Client: The target is a response regulator from Acidicapsa.

Target sequence: MEQLTESPQTATLKVLVIDDNEAHAEGLAELLGLAGFEATHVLTGAEGIETARRLSVDAVLLDMNLPDMNGFEVCRRLRRDPQTTNIAVVFHTAQGSVPGARHEGDAFLTYPVAMSEVYSVIRASVERRKNRFGKIVEWPA

Starting minibinder: MSEILERIIELFGEEEDLEELIEVYEEMEENIEDPAFLKNASDESFKKIVRFFLARRKERKKRMEEENQ

Folding the sequences together gives this model.
């Protein structure tokens, strides 16, 4: 009866894009959808935190500069809530001078970056988070 | 002329300069591994993707201007 988390085809990864630039956020979500993710977008940190909780997303693709809070604060709030603490947090930003994902984020992507790298980093980050609770998803490379 | 570039021009040619649309096309070709799905995408989906690359280019140009001051 137990769900096998090892099946590579049981669920599509759900990704939430949190970025206040509408064209950027909407286009990222569209590209993710075409690459096989289930994606949506929001434009603020507060909306991102609420949406991540309601939709039980697997990952957030998160901009550092949001109108209501910075990306590190979003990550901290997600980590504090048991419902969202295991969501993979990938920063995706134009600020290329500071990788700030020490122990709060899972990865850091800066412009310019190929979309194939964005997809690979998301998948790797989700796999890493799932191993924390004994949900082992082993994907061939 | 590429079918993808022709479609970009058809959809955005009244709003953007041709030179900019050629640059967007080249960037799309470099960043999207499977261009075949772009060929079959709906107009709505295709426009969102083109707008994404236009937005990325705008941000890159802004950063370059700040570096040259």
């Amino acid at each position: 009866m137990e769900q096998l988390t090892e099946s590579p085809q049981t669920a599509t990864l759900k990704v939430l894009v949190i970025d206040d630039n509408e064209a950027h956020a909407e286009g990222l979500a569209e590209l993710l959808g075409l690459a096989g993710f289930e994606a949506t977008h929001v434009l603020t940190g507060a909306e991102g935190i609420e949406t991540a909780r309601r939709l039980s997303v697997d990952a957030v693709l998160l901009d550092m500069n949001l109108p209501d809070m910075n990306g590190f604060e979003v990550c901290r709030r997600l980590r504090r809530d048991p419902q969202t603490t295991n969501i993979a947090v990938v920063f995706h930003t134009a600020q290329g001078s500071v990788p700030g994902a020490r122990h709060e984020g899972d990865a850091f992507l800066t412009y310019p970056v190929a979309m194939s790298e964005v997809y690979s980093v998301i998948r790797a980050s989700v796999e890493r988070r799932k191993n924390r609770f004994g949900k082992i998803v082993e994907w061939p490379a | 002329m590429s079918e993808i570039l022709e479609r970009i021009i058809e959809l955005f040619g009244e709003e953007e300069d041709l030179e900019e649309l050629i640059e967007v096309y080249e960037e799309m070709e470099e960043n999207i591994e499977d261009p075949a799905f772009l060929k079959n995408a709906s107009d709505e989906s295709f426009k969102k993707i083109v707008r994404f690359f236009l937005a990325r280019r705008k941000e890159r140009k802004k950063r370059m201007e700040e570096e040259n001051q």

Consultant: All structures and outcomes here are computed predictions, untested by experiment.

Client: The first round puts glycine in place of Ala55, in the binder's fourth helix. The alanine just grazes target Asn21, Ala23 and His24. What happens?

Consultant: The substitution is predicted to be deleterious. Glycine makes no steady target contact, and binder Glu33 stops resting against target Ser116. Glycine's flexibility probably weakens the helix. The starting design remains the template on which substitutions are made.

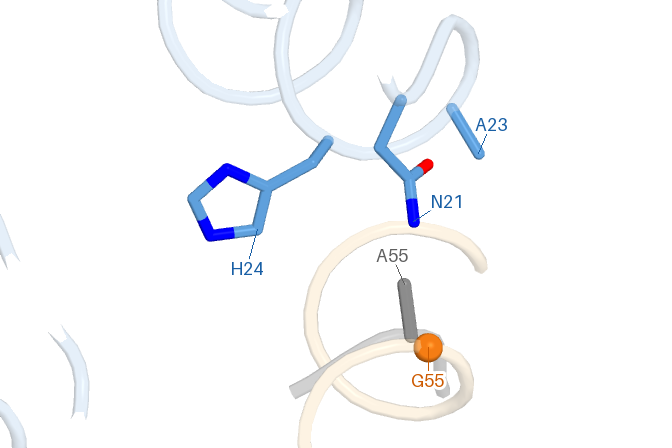
Glycine (orange) in place of binder Ala55 (gray), with target Asn21, Ala23 and His24 in blue. Here and below, any dashes link polar atoms that lie close in one sampled model; some don't hold up in repeat predictions, and the text doesn't count them.

Client: And methionine in place of that same Ala55?

Consultant: This is expected to be a weaker binder too. Methionine only brushes the same residues, so its long, flexible side chain seems to bring no useful packing.

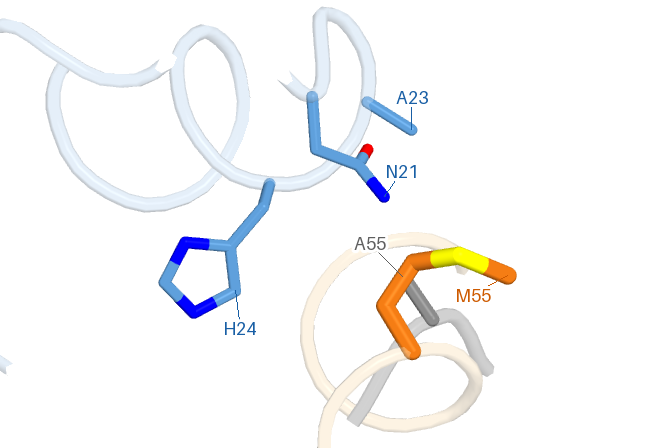
Methionine in place of Ala55, near target Asn21, Ala23 and His24.

Client: What about leucine in place of Phe37, which lies against target Leu34 from the binder's third helix?

Consultant: That is predicted to be neutral, so the template keeps phenylalanine. Leucine also meets Leu34, suggesting that this hydrophobic contact needs no aromatic ring.

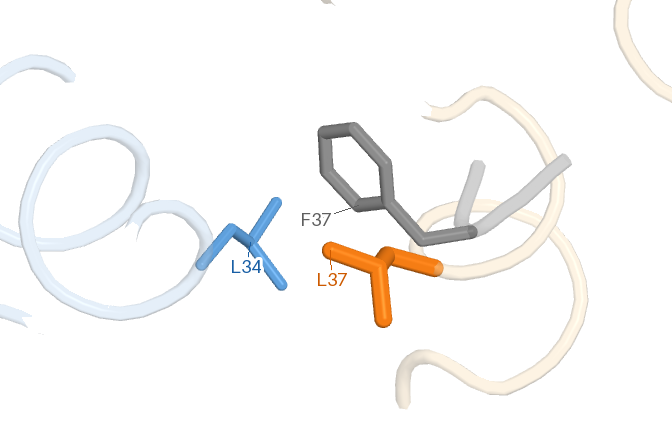
Leucine in place of Phe37, beside target Leu34.

Client: Binder Arg63, in the fourth helix, scarcely reaches target Ala94. How does isoleucine in place of Arg63 fare?

Consultant: It is also predicted to be neutral, and is not kept. Isoleucine and binder Glu59 both settle against Ala94, while binder Ile49 loses its packing with target Glu30. The gains and loss may cancel.

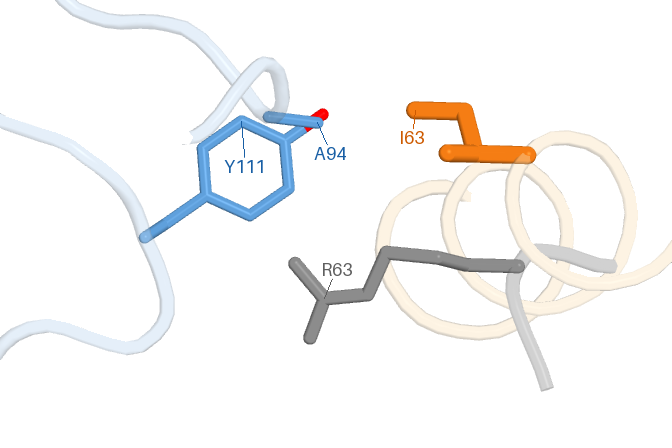
Isoleucine in place of Arg63, with target Ala94 and Tyr111.

Client: Next is arginine in place of Phe52, whose ring extends from the fourth helix to sit among target His24, Gly27, Leu28, Leu31 and Met115.

Consultant: Arginine is predicted to destabilize the complex greatly. No reliable binding arrangement emerges, probably because this largely nonpolar pocket cannot compensate for burying a charge.

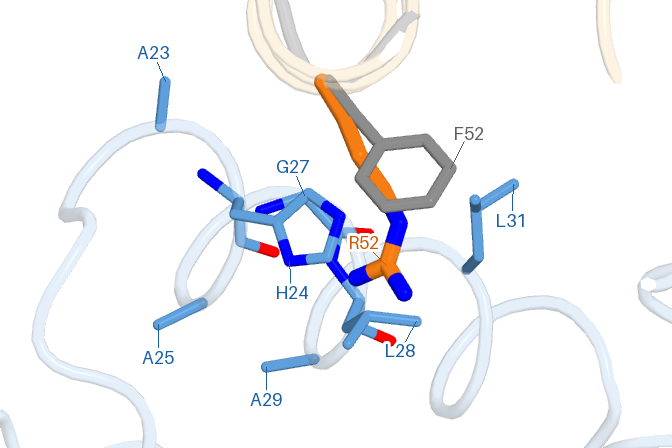
Arginine in place of Phe52, overlaid on the template's pose near target His24, Gly27, Leu28 and Leu31.

Client: And lysine in place of Phe52, in that pocket?

Consultant: Again, a much weaker binder is expected. Its placement is uncertain, but the likely problem is the same: a flexible, charged chain replaces a hydrophobic ring.

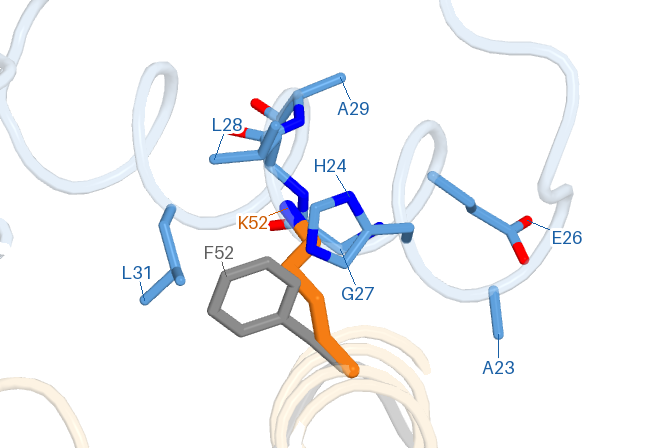
Lysine in place of Phe52, overlaid on the template's pose near target His24, Gly27, Leu28 and Leu31.

Client: The neighboring binder residue, Arg51, only skims target Ala23. What does leucine in place of Arg51 do?

Consultant: It is predicted to be deleterious. Leucine skims Ala23 as well, and binder Glu33 loses its packing against target Ser116. The local contacts offer no clear explanation.

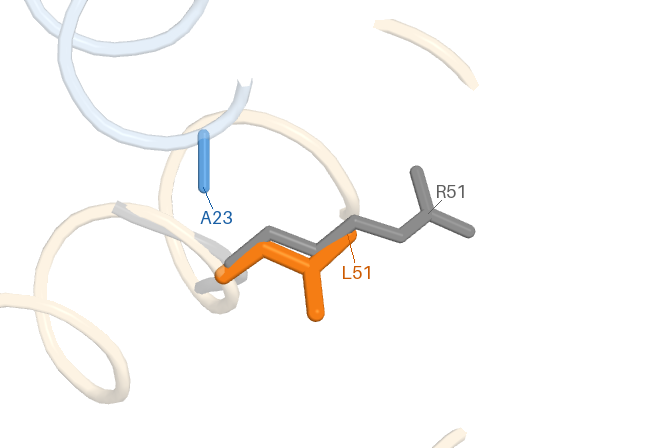
Leucine in place of Arg51, near target Ala23.

Client: How about asparagine in place of Arg51?

Consultant: The predicted effect is neutral, and arginine stays. The faint contact with target Ala23 persists. Given the leucine result, this peripheral position may prefer a polar side chain.

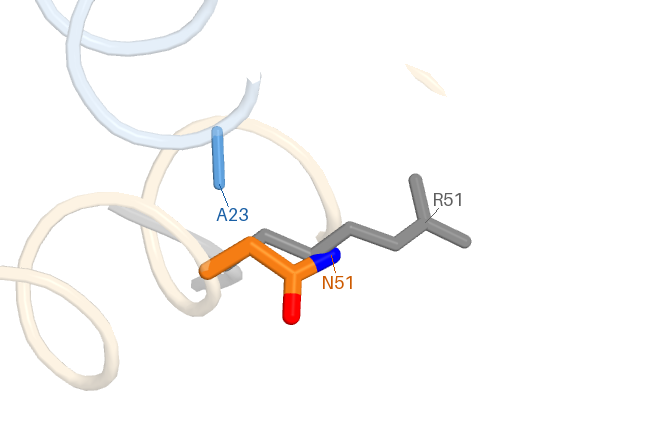
Asparagine in place of Arg51, near target Ala23.

Client: Lys48, also in the binder's fourth helix, lies along target Glu26 and Glu30 and forms salt bridges with both. What follows from alanine in place of Lys48?

Consultant: Alanine is predicted to destabilize the complex. It still touches both glutamates, but the salt bridges vanish and binder Ser45 no longer packs against Glu30. Losing the positive charge beside this acidic patch is the likely cost.

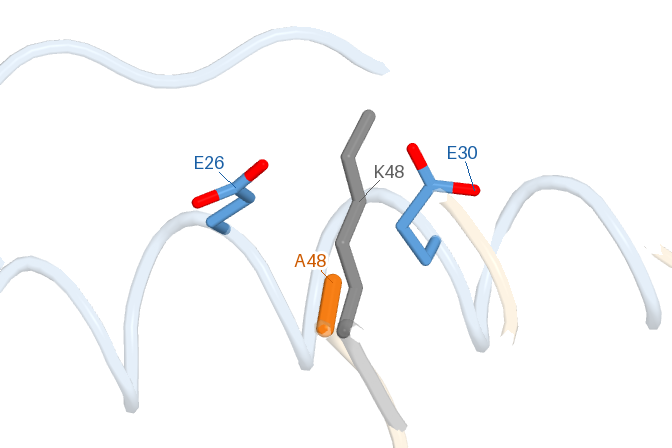
Alanine in place of Lys48, facing target Glu26 and Glu30.

Client: Further along that helix comes phenylalanine in place of Glu59, which has only a glancing contact with target Ala94.

Consultant: This substitution is predicted to be neutral and is not carried forward. The ring packs against target Asn21, His24 and Ala94, but binder Glu33 loses its hydrogen bond and packing with target Ser116, perhaps offsetting the gain.

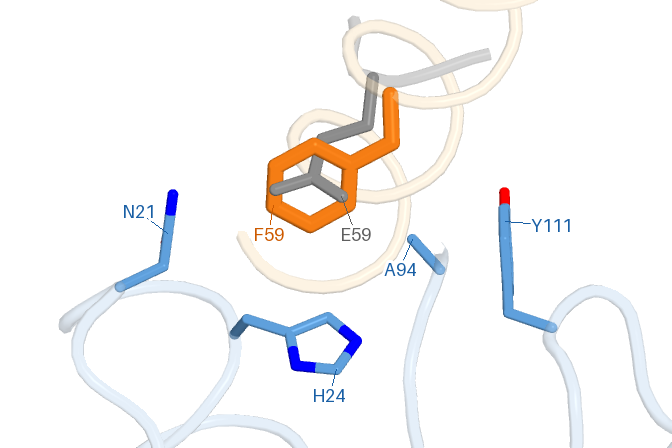
Phenylalanine in place of Glu59, with target Asn21, His24, Ala94 and Tyr111.

Client: What of threonine in place of Ile49, a fourth-helix residue nestled against target Glu30, Leu31 and Leu34?

Consultant: That variant is expected to be a weaker binder. Threonine hardly reaches Glu30 and Leu31 and loses Leu34. Being smaller and more polar, it probably covers the target's leucines poorly, and a new hydrogen bond from binder Arg63 to the backbone of target Ala94 apparently cannot compensate.

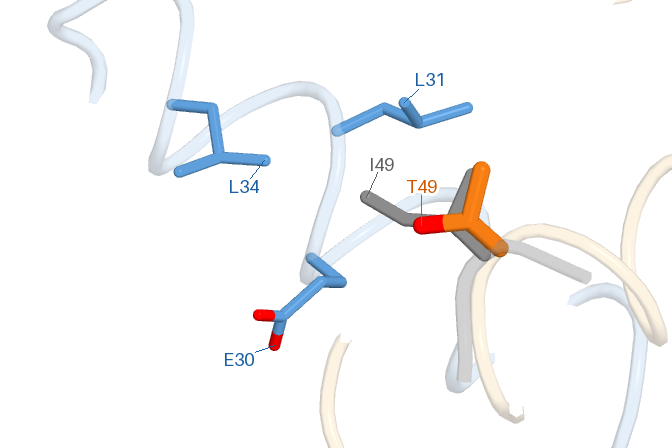
Threonine in place of Ile49, with target Glu30, Leu31 and Leu34.

Client: Back at the lysine that pairs with target Glu26 and Glu30, what about tyrosine in place of Lys48?

Consultant: It is predicted to be strongly deleterious. The binder cannot be placed with confidence. Tyrosine removes the charge, and its bulky ring may also fit badly here.

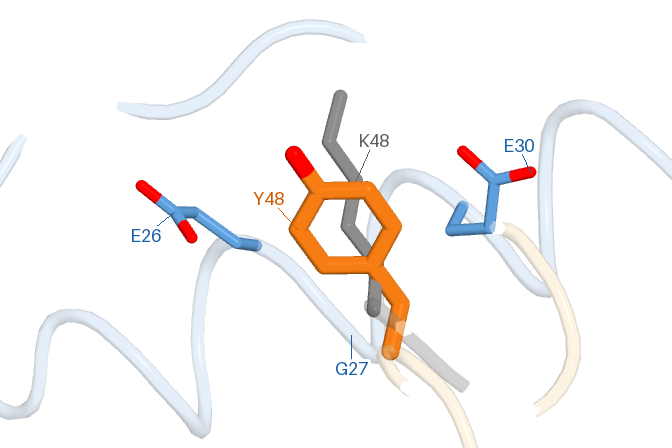
Tyrosine in place of Lys48, overlaid on the template's pose near target Glu26, Gly27 and Glu30.

Client: And asparagine in place of Lys48?

Consultant: This is predicted to destabilize the complex severely. Asparagine touches and hydrogen-bonds to target Glu26, but misses Glu30, and binder Glu33 loses its contacts with target Ser116. A neutral hydrogen-bond donor seems a poor replacement for lysine's charge and reach, though it is unclear why alanine suffers less.

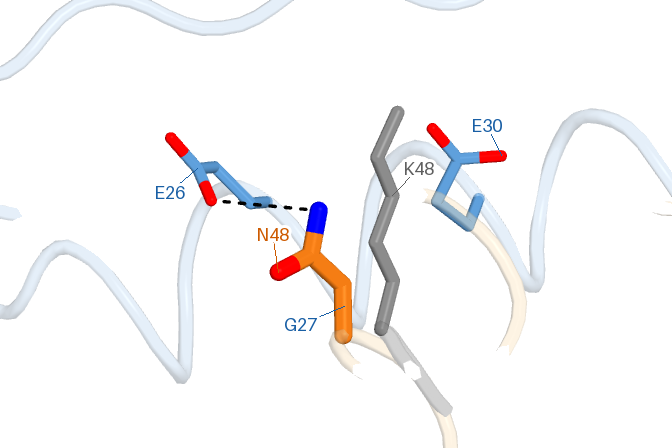
Asparagine in place of Lys48, with target Glu26, Gly27 and Glu30.

Client: The next round puts tyrosine in place of Phe52, the ring among target His24, Gly27, Leu28, Leu31 and Met115.

Consultant: Tyrosine is predicted to be beneficial, and this design becomes the template. It keeps the contacts with target His24, Gly27, Leu28 and Leu31, and trades Met115 for Tyr111. Unlike arginine or lysine, it probably preserves the aromatic fit, while its hydroxyl extends its reach.

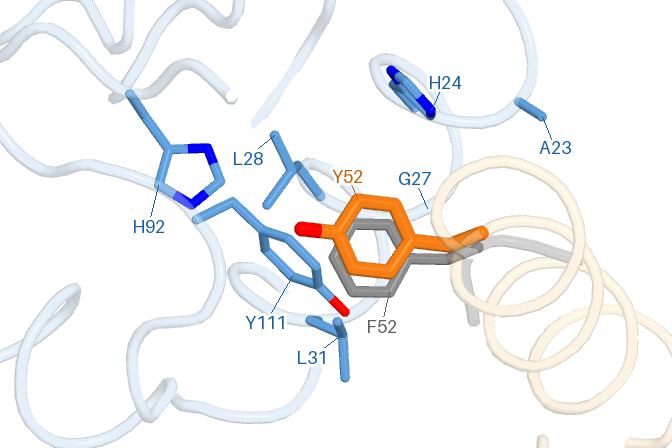
Tyrosine in place of Phe52, among target His24, Gly27, Leu28, Leu31, His92 and Tyr111.

Client: In this template, binder Glu59 lightly brushes target His24. What does serine in place of Glu59 give?

Consultant: A weaker binder is expected. Serine brushes His24 too. Binder Arg63 gains a hydrogen bond to the backbone of target Ala94, while binder Ser45 loses its packing against target Glu30. These contacts don't settle the cause, but serine favors helices less than glutamate or phenylalanine, which may matter.

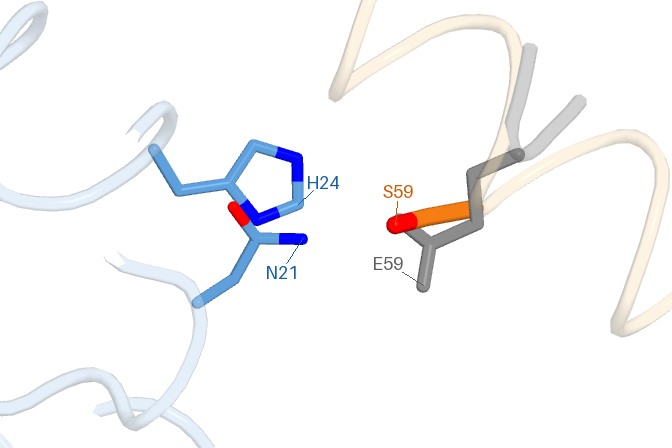
Serine in place of Glu59, near target Asn21 and His24.

Client: In the binder's second helix, Asn31 makes a backbone-to-backbone hydrogen bond with target Met115. What about leucine in place of Asn31?

Consultant: Leucine is predicted to stabilize the complex, and joins Tyr52 in the template. The backbone bond survives, and the side chain now lies against target Tyr111, Pro112, Val113 and Ala114. Covering this mostly nonpolar loop likely explains the gain.

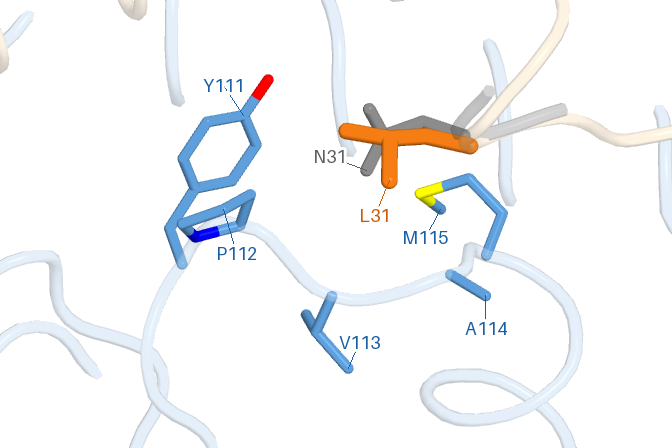
Leucine in place of binder Asn31, beside target Tyr111 through Met115.

Client: And aspartate in place of that binder Leu31, which rests on the target loop?

Consultant: Relative to the template, it is predicted to be deleterious, so leucine stays. Aspartate retains only the backbone bond to target Met115. Binder Glu27 loses its hydrogen bond to target Tyr111, binder Tyr52 loses its packing there, and binder Arg56 trades target His24 for Pro112. A short, charged side chain seems ill suited to this surface.

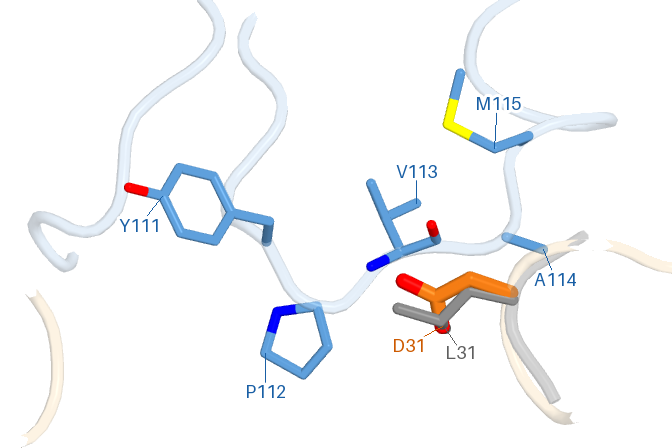
Aspartate in place of binder Leu31, beside target Tyr111 through Met115.

Client: Which design is best overall?

Consultant: The one with tyrosine in place of Phe52 and leucine in place of Asn31. It is expected to be a much stronger binder than the starting design, and its interface is predicted with confidence.

Final sequence: MSEILERIIELFGEEEDLEELIEVYEEMEELIEDPAFLKNASDESFKKIVRYFLARRKERKKRMEEENQ

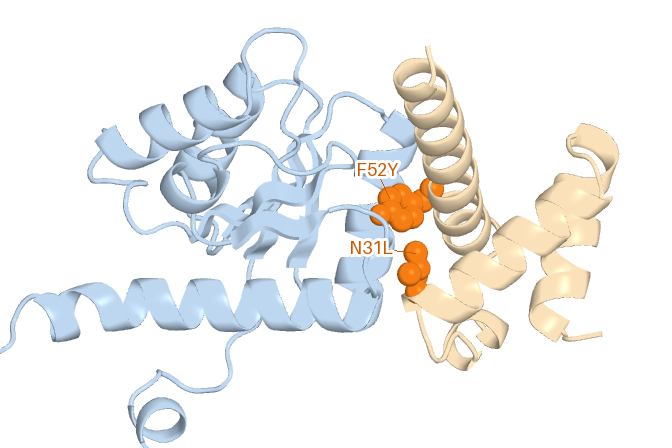
The final complex, with the target pale blue, the binder pale orange, and binder Leu31 and Tyr52 as orange spheres.

Client: So what does this target want from a binder?

Consultant: The predictions favor an aromatic ring at binder position 52, preferably tyrosine, against target His24, Gly27, Leu28, Leu31 and Tyr111. They favor lysine at 48, beside target Glu26 and Glu30, with a salt bridge to Glu30 in the final design. They also favor hydrophobic side chains at three binder positions: leucine at 31 on the target's Tyr111 loop, isoleucine at 49 against target Leu31, and phenylalanine or leucine at 37 against target Leu34.

Around these, binder Glu27, Glu33, Ser45 and Arg56 form modelled hydrogen bonds to target Tyr111, Ser116, Glu30 and His92, respectively, though no round tests them directly.

In the binder, the predictions argue against positive charge at 52, losing the charge at 48, threonine at 49 and aspartate at 31. Lightly contacting positions matter too: glycine or methionine at 55, leucine at 51 and serine at 59 are all disfavored, while extra packing from 59 or 63 brings no predicted gain.